The target was ribosomal large subunit pseudouridine synthase C, a bacterial enzyme that converts uridines in ribosomal RNA to pseudouridine. Its site combined a helical face with several neighbouring loops, and the binder was a 64-residue miniprotein.

Target sequence: MKIAVLYEDAHLVVADKPSGSVVHPTRGARGALVIVRALAGQIHGAVYPVHRLDRQTSGALLLARSPEAAAALCTEIREGRFKKSYLALCRGVVRDSMRIDSPLSDGDESRPACTDVEPLEHFCDRYTLLRVRPLTGRSHQIRRHLKRVNHPLVVDATYGSGTLNRFFRETMGLDRLFLHAESLRVLHPVELRHVEVGSPLPPELEEVLGRLRTYDGPVV

Starting binder: MSDQEEIVEFFKIGHKLMNKEEVTEEEIERMKELYDKHIDKFPGIFASDGDSLEDFIEYQLDDQ

The two are predicted to dock like this:
Amino acid sequence: MKIAVLYEDAHLVVADKPSGSVVHPTRGARGALVIVRALAGQIHGAVYPVHRLDRQTSGALLLARSPEAAAALCTEIREGRFKKSYLALCRGVVRDSMRIDSPLSDGDESRPACTDVEPLEHFCDRYTLLRVRPLTGRSHQIRRHLKRVNHPLVVDATYGSGTLNRFFRETMGLDRLFLHAESLRVLHPVELRHVEVGSPLPPELEEVLGRLRTYDGPVV
Amino acid sequence: MSDQEEIVEFFKIGHKLMNKEEVTEEEIERMKELYDKHIDKFPGIFASDGDSLEDFIEYQLDDQ
């Protein structure tokens, strides 16, 4: 499978990661598309991941083209000069923007975590499309934070609910986590200008929103 | 060696692992040391779906 490239220059590349692919080789993902391997073949050069998206998350993924660029981008990320925005579909009606800042575990330690959440559209008086901006990058952060406030994402096999996921699979035709990295913005480590890159919502996610807008049956 | 140079070294070793280049036991220990030393500069690039840096390393070494 060929990976779409949303942005490329001499120092960095932004890939459009498909849902179900993994950024680097990992246990339990035998046979999955591996982004760093496939992308290196496409652009004829090494790529270095500097952040991750979960396996089932789709969208904009930033990679460096050298270890020096990777180190510089890690500094930008740590200093808060790397911004990510996601589209997510959750259970429940979220009426107002909120900040979720409860700490999240990382192995044996609790680590600071912060996620900004903005409601965009309500469906069936039961589900909400969110724009989500994590200010930190903890494992499964968006999914865990939303679960904690009782707004789990639809079709989340780990943090969601079997009843909710079955409804979306069987009635809405969705068999993946509704989480998409819609955009990122980073200060370019060499050119010292902002690079802003968008990834369109995948068709299967758009289709679910379309179905929800006209759906008048029972909900869960 | 500066912090930045150490982070560059981490990525060089990681790249060798991902591309099945020969990596010594000393390089593996160095990669772990650099990760732990600079933990706040790594935005979780190896922690997803339950994976750790150790899981990443073990998988790359075993993957044929």
């Amino acid at each position: 499978m060929k990976i779409a490239v949303l942005y490329e220059d001499a120092h960095l590349v932004v890939a459009d990661k498909p849902s179900g692919s993994v950024v680097h080789p990992t246990r339990g993902a035998r046979g999955a598309l591996v982004i760093v391997r496939a992308l290196a073949g496409q652009i004829h050069g090494a790529v270095y991941p500097v952040h991750r998206l979960d396996r089932q998350t789709s969208g904009a993924l930033l990679l460096a083209r050298s270890p020096e660029a990777a180190a510089a981008l890690c500094t930008e990320i740590r200093e808060g000069r790397f911004k990510k925005s996601y589209l997510a579909l959750c259970r429940g009606v979220v009426r107002d923007s909120m900040r979720i800042d409860s700490p999240l575990s990382d192995g044996d330690e609790s680590r600071p975590a912060c996620t900004d959440v903005e409601p965009l559209e309500h469906f069936c008086d039961r589900y909400t499309l969110l724009r989500v901006r994590p200010l930190t990058g903890r494992s499964h952060q968006i999914r865990r934070h939303l679960k904690r406030v009782n707004h789990p994402l639809v079709v989340d096999a780990t943090y969601g609910s079997g009843t909710l996921n079955r409804f979306f699979r069987e009635t809405m035709g969705l068999d993946r986590l509704f989480l998409h990295a819609e955009s990122l913005r980073v200060l370019h480590p060499v050119e010292l200008r902002h690079v802003e890159v968008g990834s369109p919502l995948p068709p299967e996610l758009e289709e679910v929103l379309g179905r929800l807008r006209t759906y008048d049956g029972p909900v869960v | 060696m500066s912090d930045q140079e150490e982070i560059v070294e981490f990525f060089k070793i990681g790249h060798k692992l991902m591309n099945k280049e020969e990596v010594t036991e000393e390089e593996i220990e160095r990669m772990k040391e650099l990760y732990d030393k600079h933990i706040d500069k790594f935005p979780g690039i190896f922690a997803s779906d339950g994976d750790s840096l150790e899981d990443f390393i073990e998988y790359q070494l075993d993957d044929q």

The binder's first helix lay against target Pro67, Ala71 and Tyr48, its long loop ran past target His24 and Arg52, and its third helix covered target Pro25 to Arg27. Every structure, gain, loss and tie described here was a computational estimate rather than a measurement. All replacements were in the binder, and each step was compared with the working design, the best so far.

Following glutamine 4 to methionine, lysine 12 to tyrosine and aspartate 55 to glutamate, the binder was predicted to bind far less tightly. Met4 still rested on target Ala71 and Glu55 stayed peripheral, but Tyr12 only grazed target Pro67, where lysine had packed. That made position 12 the likeliest cause, and the starting binder remained the working design.

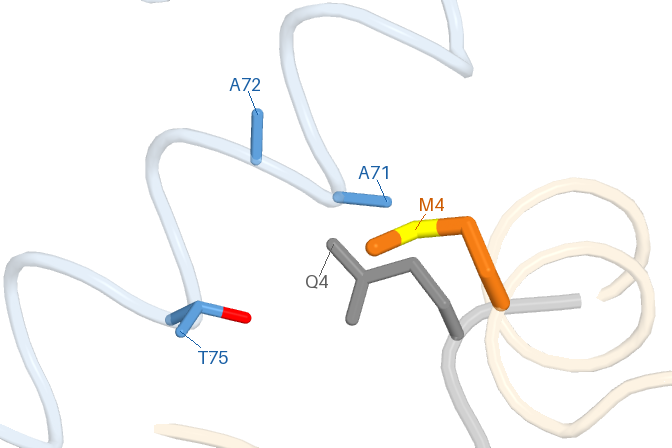
Glutamine 4 to methionine near target Ala71, Ala72 and Thr75, with the old side chain gray, the new one orange and target residues blue. Each close-up shows one of several predicted models, with close polar atoms joined by dashes; the description keeps to bonds found in a majority of the models.

The variant with isoleucine 45 to glutamate, phenylalanine 56 to asparagine and tyrosine 59 to glutamine behaved as a compromised binder in the prediction. Glu45 left target His24, Val50 and His51 for Gly137, while the smaller amides barely reached target His24 to Arg27. Losing so much nonpolar packing probably hurt, and the variant was dropped.

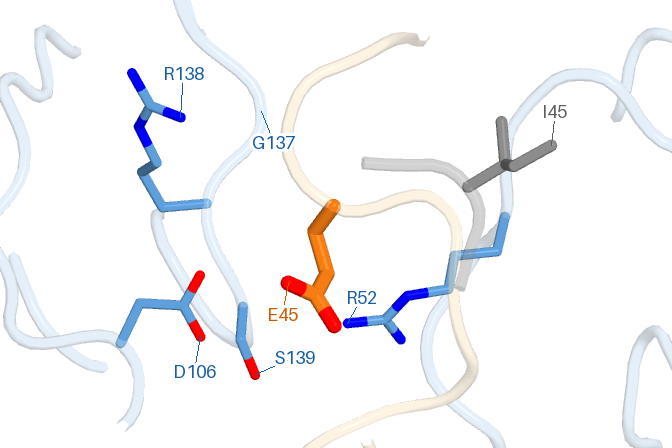
Isoleucine 45 to glutamate near target Arg52, Gly137 and Arg138, with the old binder laid onto the new pose.

With glutamine 4 to phenylalanine, phenylalanine 11 to alanine and lysine 12 to leucine, the complex was expected to form far less readily. Phe11 had spanned target Tyr48, Pro67, Ala70 and Cys74, a patch alanine could scarcely reach. Leu12 kept target Pro67 and Phe4 broadened its contact, evidently without compensating. None was kept.

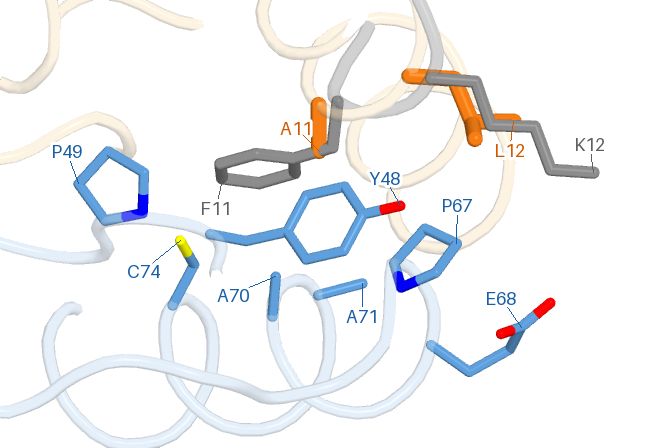
Phenylalanine 11 to alanine and lysine 12 to leucine beside target Tyr48, Pro67, Ala70 and Cys74.

Next came valine 8 to alanine, glycine 44 to asparagine and serine 48 to glutamate, which together improved predicted binding. Ala8 still touched target Pro67, Asn44 packed against target Arg52, and Glu48 lay loosely near target Arg52 and Arg55. A closer helix fit or charge complementarity may have helped, though no replacement was isolated. This became the working design.

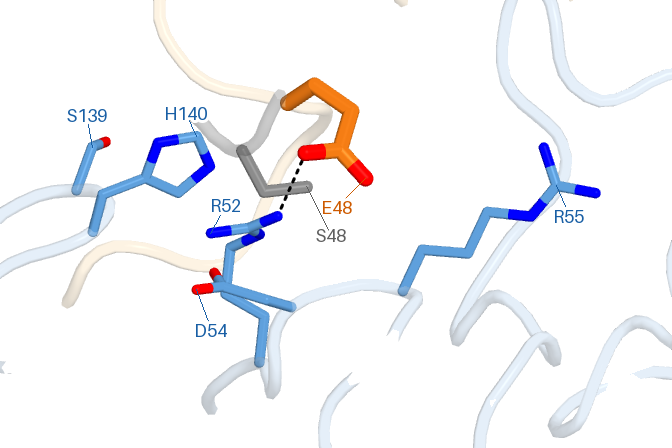
Serine 48 to glutamate near target Arg52, Arg55 and His140.

After glutamine 4 to phenylalanine, proline 43 to glutamate and isoleucine 45 to alanine, modelled binding was weaker. Phe4 gave up a hydrogen bond that Gln4 now made to target Thr75, and Ala45 lost the backbone bond to target His24. Glu43 gained salt bridges to target Arg111 and Arg138, apparently too little to offset this, so the working design stood.

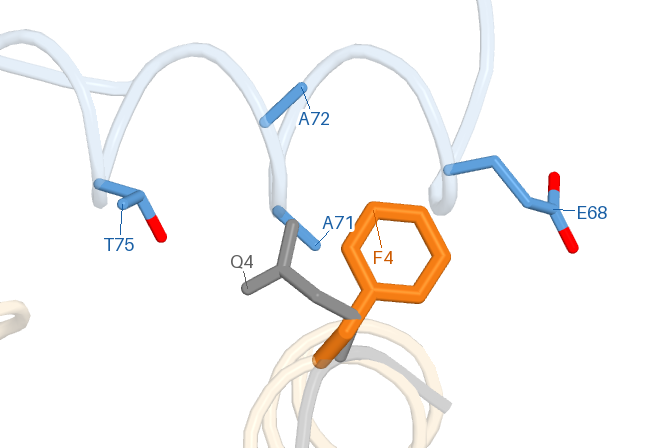
Glutamine 4 to phenylalanine against target Glu68, Ala71, Ala72 and Thr75.

Combining glutamine 4 to phenylalanine and isoleucine 45 to alanine with aspartate 49 to glutamate gave a poorer predicted binder, also discarded. Ala45 kept its bond to target His24 this time, but Glu49 let go of target Ser139. As in the previous step, the bond to target Thr75 and Asn44's packing on target Arg52 disappeared.

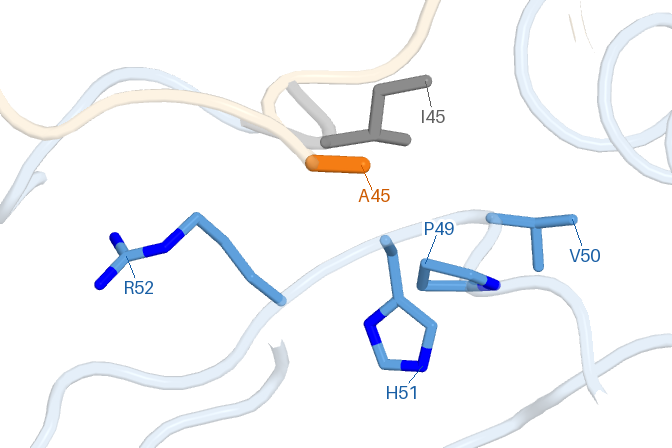
Isoleucine 45 to alanine near target Pro49, Val50, His51 and Arg52.

With alanine 8 to tyrosine, lysine 12 to tryptophan and alanine 47 to glycine, the complex was computed to form much less readily, and the variant was rejected. Its placement was too uncertain to read contacts. Two large rings may have crowded target Pro67, and glycine may have loosened a backbone previously bonded to target His24 and Arg52.

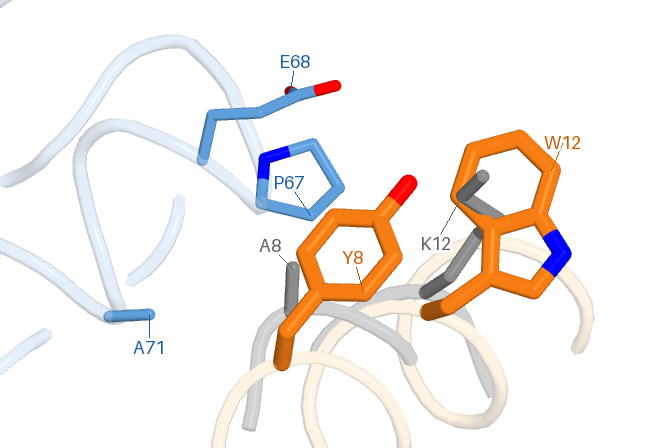
Alanine 8 to tyrosine and lysine 12 to tryptophan near target Pro67, Glu68 and Ala71.

Then came phenylalanine 11 to tyrosine, glycine 14 to tyrosine and proline 43 to glutamate, which strengthened predicted binding. Tyr11 kept the old ring's packing and added a hydrogen bond to the backbone of target Pro49. Tyr14 covered target Tyr48 and Pro49, where glycine had offered nothing. Glu43 gave up proline's packing on target Cys74 and Ile77 and found no steady partner, so the tyrosines probably drove the gain. All three entered the working design.

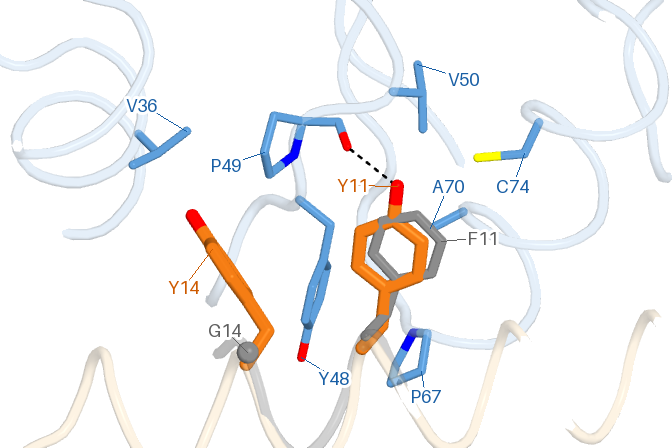
Phenylalanine 11 to tyrosine and glycine 14 to tyrosine around target Tyr48, Pro49, Pro67 and Cys74.

Following asparagine 44 to aspartate, isoleucine 45 to valine and tyrosine 59 to lysine, the binder was expected to bind about as tightly, and the working design stayed. Asp44 gained salt bridges to target Arg111 and Arg138, perhaps balancing Val45's lost bond to target His24 and Lys59's lost packing on target Arg27.

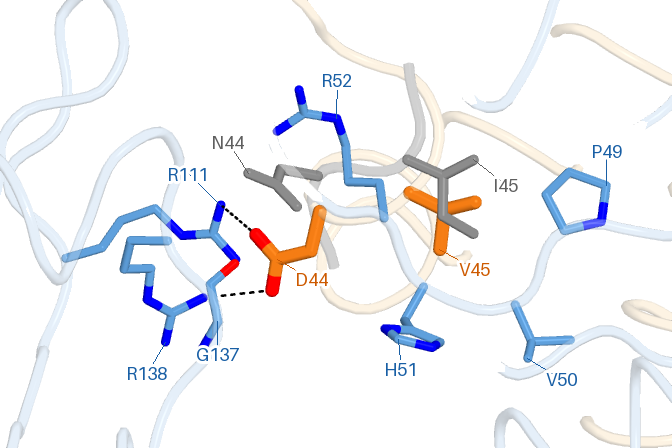
Isoleucine 45 to valine and asparagine 44 to aspartate near target Pro49, Val50, Arg111 and Arg138.

The variant carrying isoleucine 7 to tyrosine, asparagine 44 to valine and isoleucine 45 to histidine was modelled as a weaker binder and set aside. Tyr7 reached target Cys74 and Val44 took over target Val50, but His45 abandoned target His24, Pro49 and Val50 for Arg52 and Gly137. The rearranged loop presumably fitted less well.

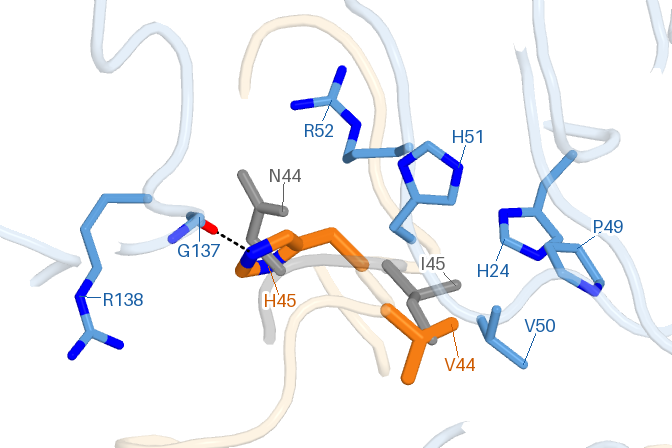
Isoleucine 45 to histidine and asparagine 44 to valine near target Val50, Arg52 and Gly137.

With glutamate 43 to glutamine, isoleucine 45 to leucine and phenylalanine 46 to tyrosine, the complex was predicted to form about as readily. Leu45 preserved the backbone bond to target His24 and the packing on Pro49, Tyr46 still lay on target His24, and Gln43 remained marginal. These conservative replacements were not carried forward.

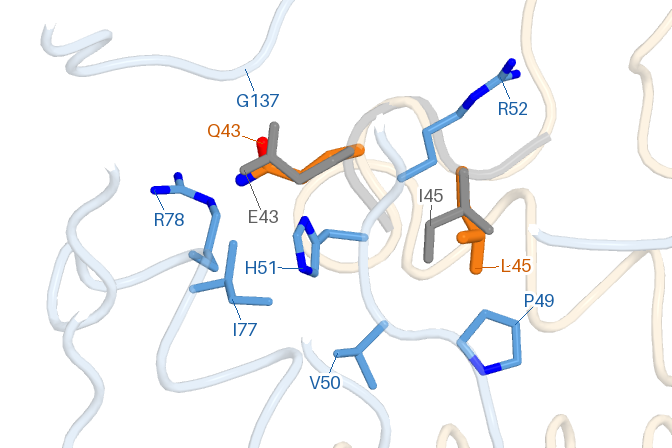
Isoleucine 45 to leucine and glutamate 43 to glutamine near target Pro49, His51 and Arg78.

Alanine 8 to leucine, lysine 12 to arginine and tyrosine 14 to glutamine greatly worsened computed binding and were dropped. Arg12 kept both the packing on target Pro67 and the salt bridge lysine now made with target Glu68, while Leu8 added target Ala71. The clearest loss among them was Gln14's retreat from target Tyr48 and Pro49, suggesting that the ring mattered.

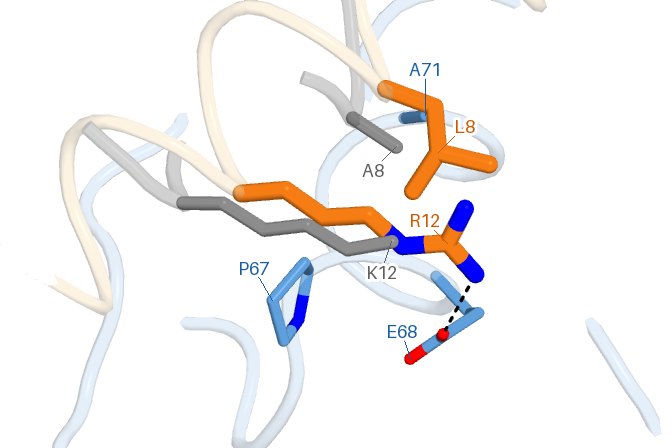
Alanine 8 to leucine and lysine 12 to arginine beside target Pro67, Glu68 and Ala71.

After glutamate 48 to lysine, aspartate 49 to asparagine and aspartate 63 to glutamate, predicted affinity was essentially unchanged, so none was adopted. Lys48 left target Arg52 to pair with target Glu109, Asn49 only brushed target Gly107, and Glu63 reached target Arg37. With alternative partners nearby, this part of the loop seemed to tolerate either charge.

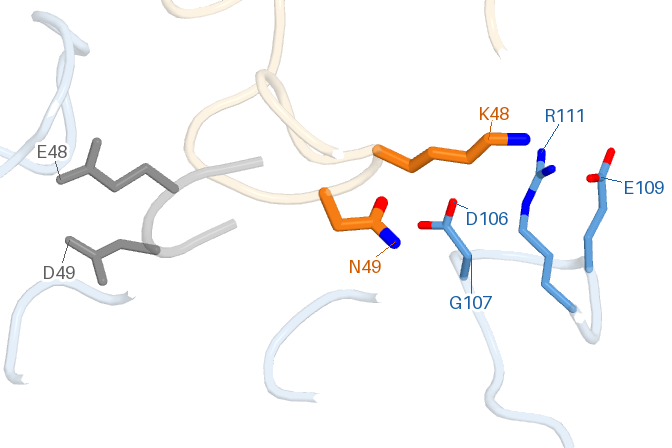
Glutamate 48 to lysine and aspartate 49 to asparagine near target Gly107, Glu109 and Arg111, with the old binder laid onto the new pose.

The variant with histidine 15 to valine, isoleucine 45 to alanine and aspartate 51 to phenylalanine was computed to be roughly equivalent to the working design, which stayed. Hydrogen bonds to target Tyr48, His24 and Thr26 went, but Phe51 packed on target His24 and Asn44 bonded to target Arg52's backbone. Alanine at 45 was therefore tolerable in some company.

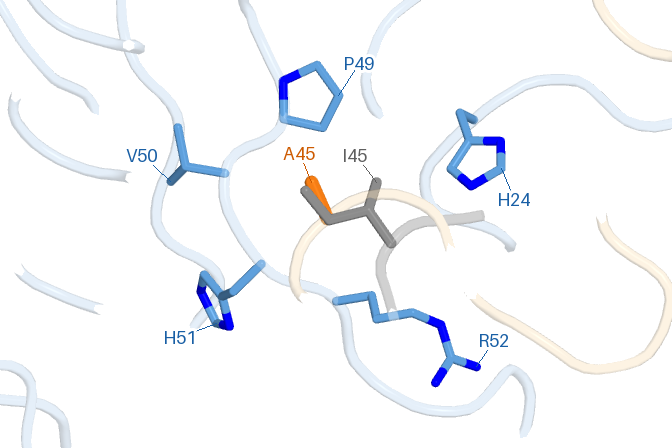
Isoleucine 45 to alanine near target His24, Pro49 and Val50.

With histidine 15 to phenylalanine, isoleucine 45 to serine and aspartate 49 to proline, the complex was expected to form less readily. Phe15 packed on target Ala46 and Tyr48 but lost histidine's hydrogen bond, and Pro49 met target His140. Ser45 only skimmed isoleucine's partners, plausibly being too polar for target Pro49 and Val50. The variant was discarded.

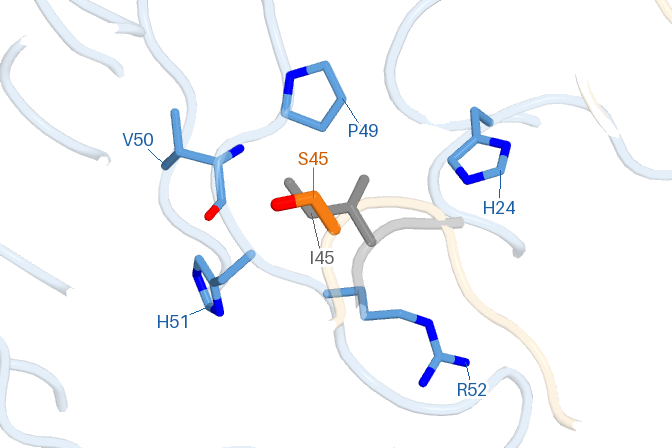
Isoleucine 45 to serine near target His24, Pro49, Val50 and His51.

Aspartate 40 to serine, lysine 41 to leucine and aspartate 49 to alanine left predicted binding about the same and were not kept. Ser40 lost the salt bridge to target Arg111, Leu41 held target Cys74, and Ala49 stayed unengaged. Both 40 and 41 released target Arg78, but binder Asp3 and His38 picked it up, perhaps compensating.

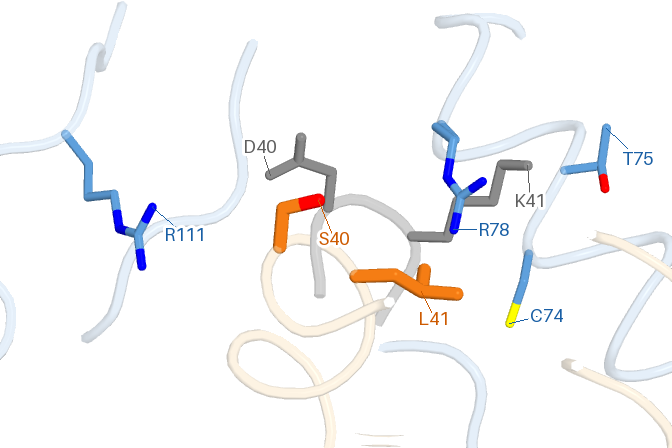
Lysine 41 to leucine and aspartate 40 to serine near target Cys74, Arg78 and Arg111.

Following isoleucine 7 to arginine, tyrosine 14 to phenylalanine and glutamine 60 to aspartate, modelled binding was far weaker, and the working design held. Arg7 traded packing on target Ala71 for a hydrogen bond to Thr75, Phe14 lost target Tyr48, and Asp60 left target Pro25 for a salt bridge with Arg37. The new polar contacts apparently could not replace the packing.

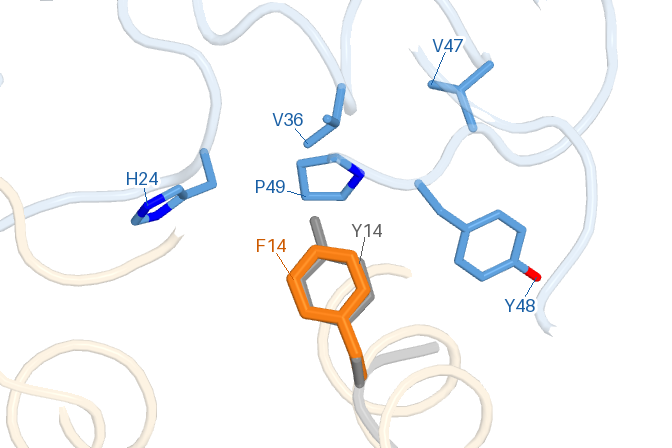
Tyrosine 14 to phenylalanine near target His24, Tyr48 and Pro49.

The variant with lysine 12 to glutamate, phenylalanine 46 to tyrosine and phenylalanine 56 to isoleucine was predicted to be severely compromised and was rejected. Glu12 still touched target Pro67 but put a like charge beside target Glu68. Since Tyr46 had been tolerated earlier and Ile56 gained packing on target His24 and Thr26, the charge reversal was the leading suspect.

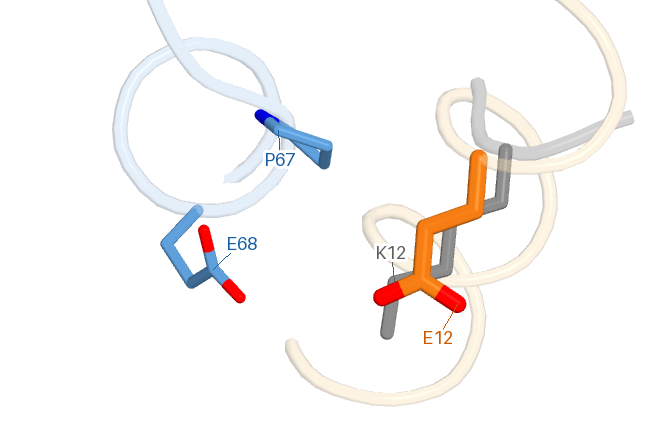
Lysine 12 to glutamate beside target Pro67 and Glu68.

The best design came from the eighth step, carrying Ala8, Tyr11, Tyr14, Glu43, Asn44 and Glu48. It had a confidently modelled interface and was predicted to bind far better than the start.

Final binder: MSDQEEIAEFYKIYHKLMNKEEVTEEEIERMKELYDKHIDKFENIFAEDGDSLEDFIEYQLDDQ

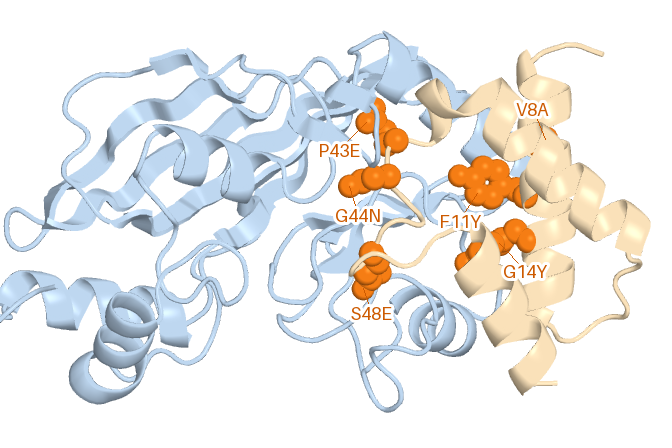
The final complex, with the target pale blue, the binder pale orange and side chains differing from the start as orange spheres.

The predictions favored an interface carried by the binder's first helix: tyrosines at 11 and 14 over target Tyr48 and Pro49, a small residue at 8 against target Pro67, and Gln4 and Ile7 on target Ala71. They also favored Lys12 beside target Glu68. Every variant replacing it, even with arginine, fared far worse, although each carried other replacements too.

In the binder's loop, the models preferred an aliphatic residue at 45 near target Pro49 and Val50 and retained a ring at 46 on target His24, while 43, 48 and 49 were more permissive. They argued against bulk at 8, an acid at 12, removing either tyrosine's ring, polar residues at 45, and trading established packing for outlying salt bridges.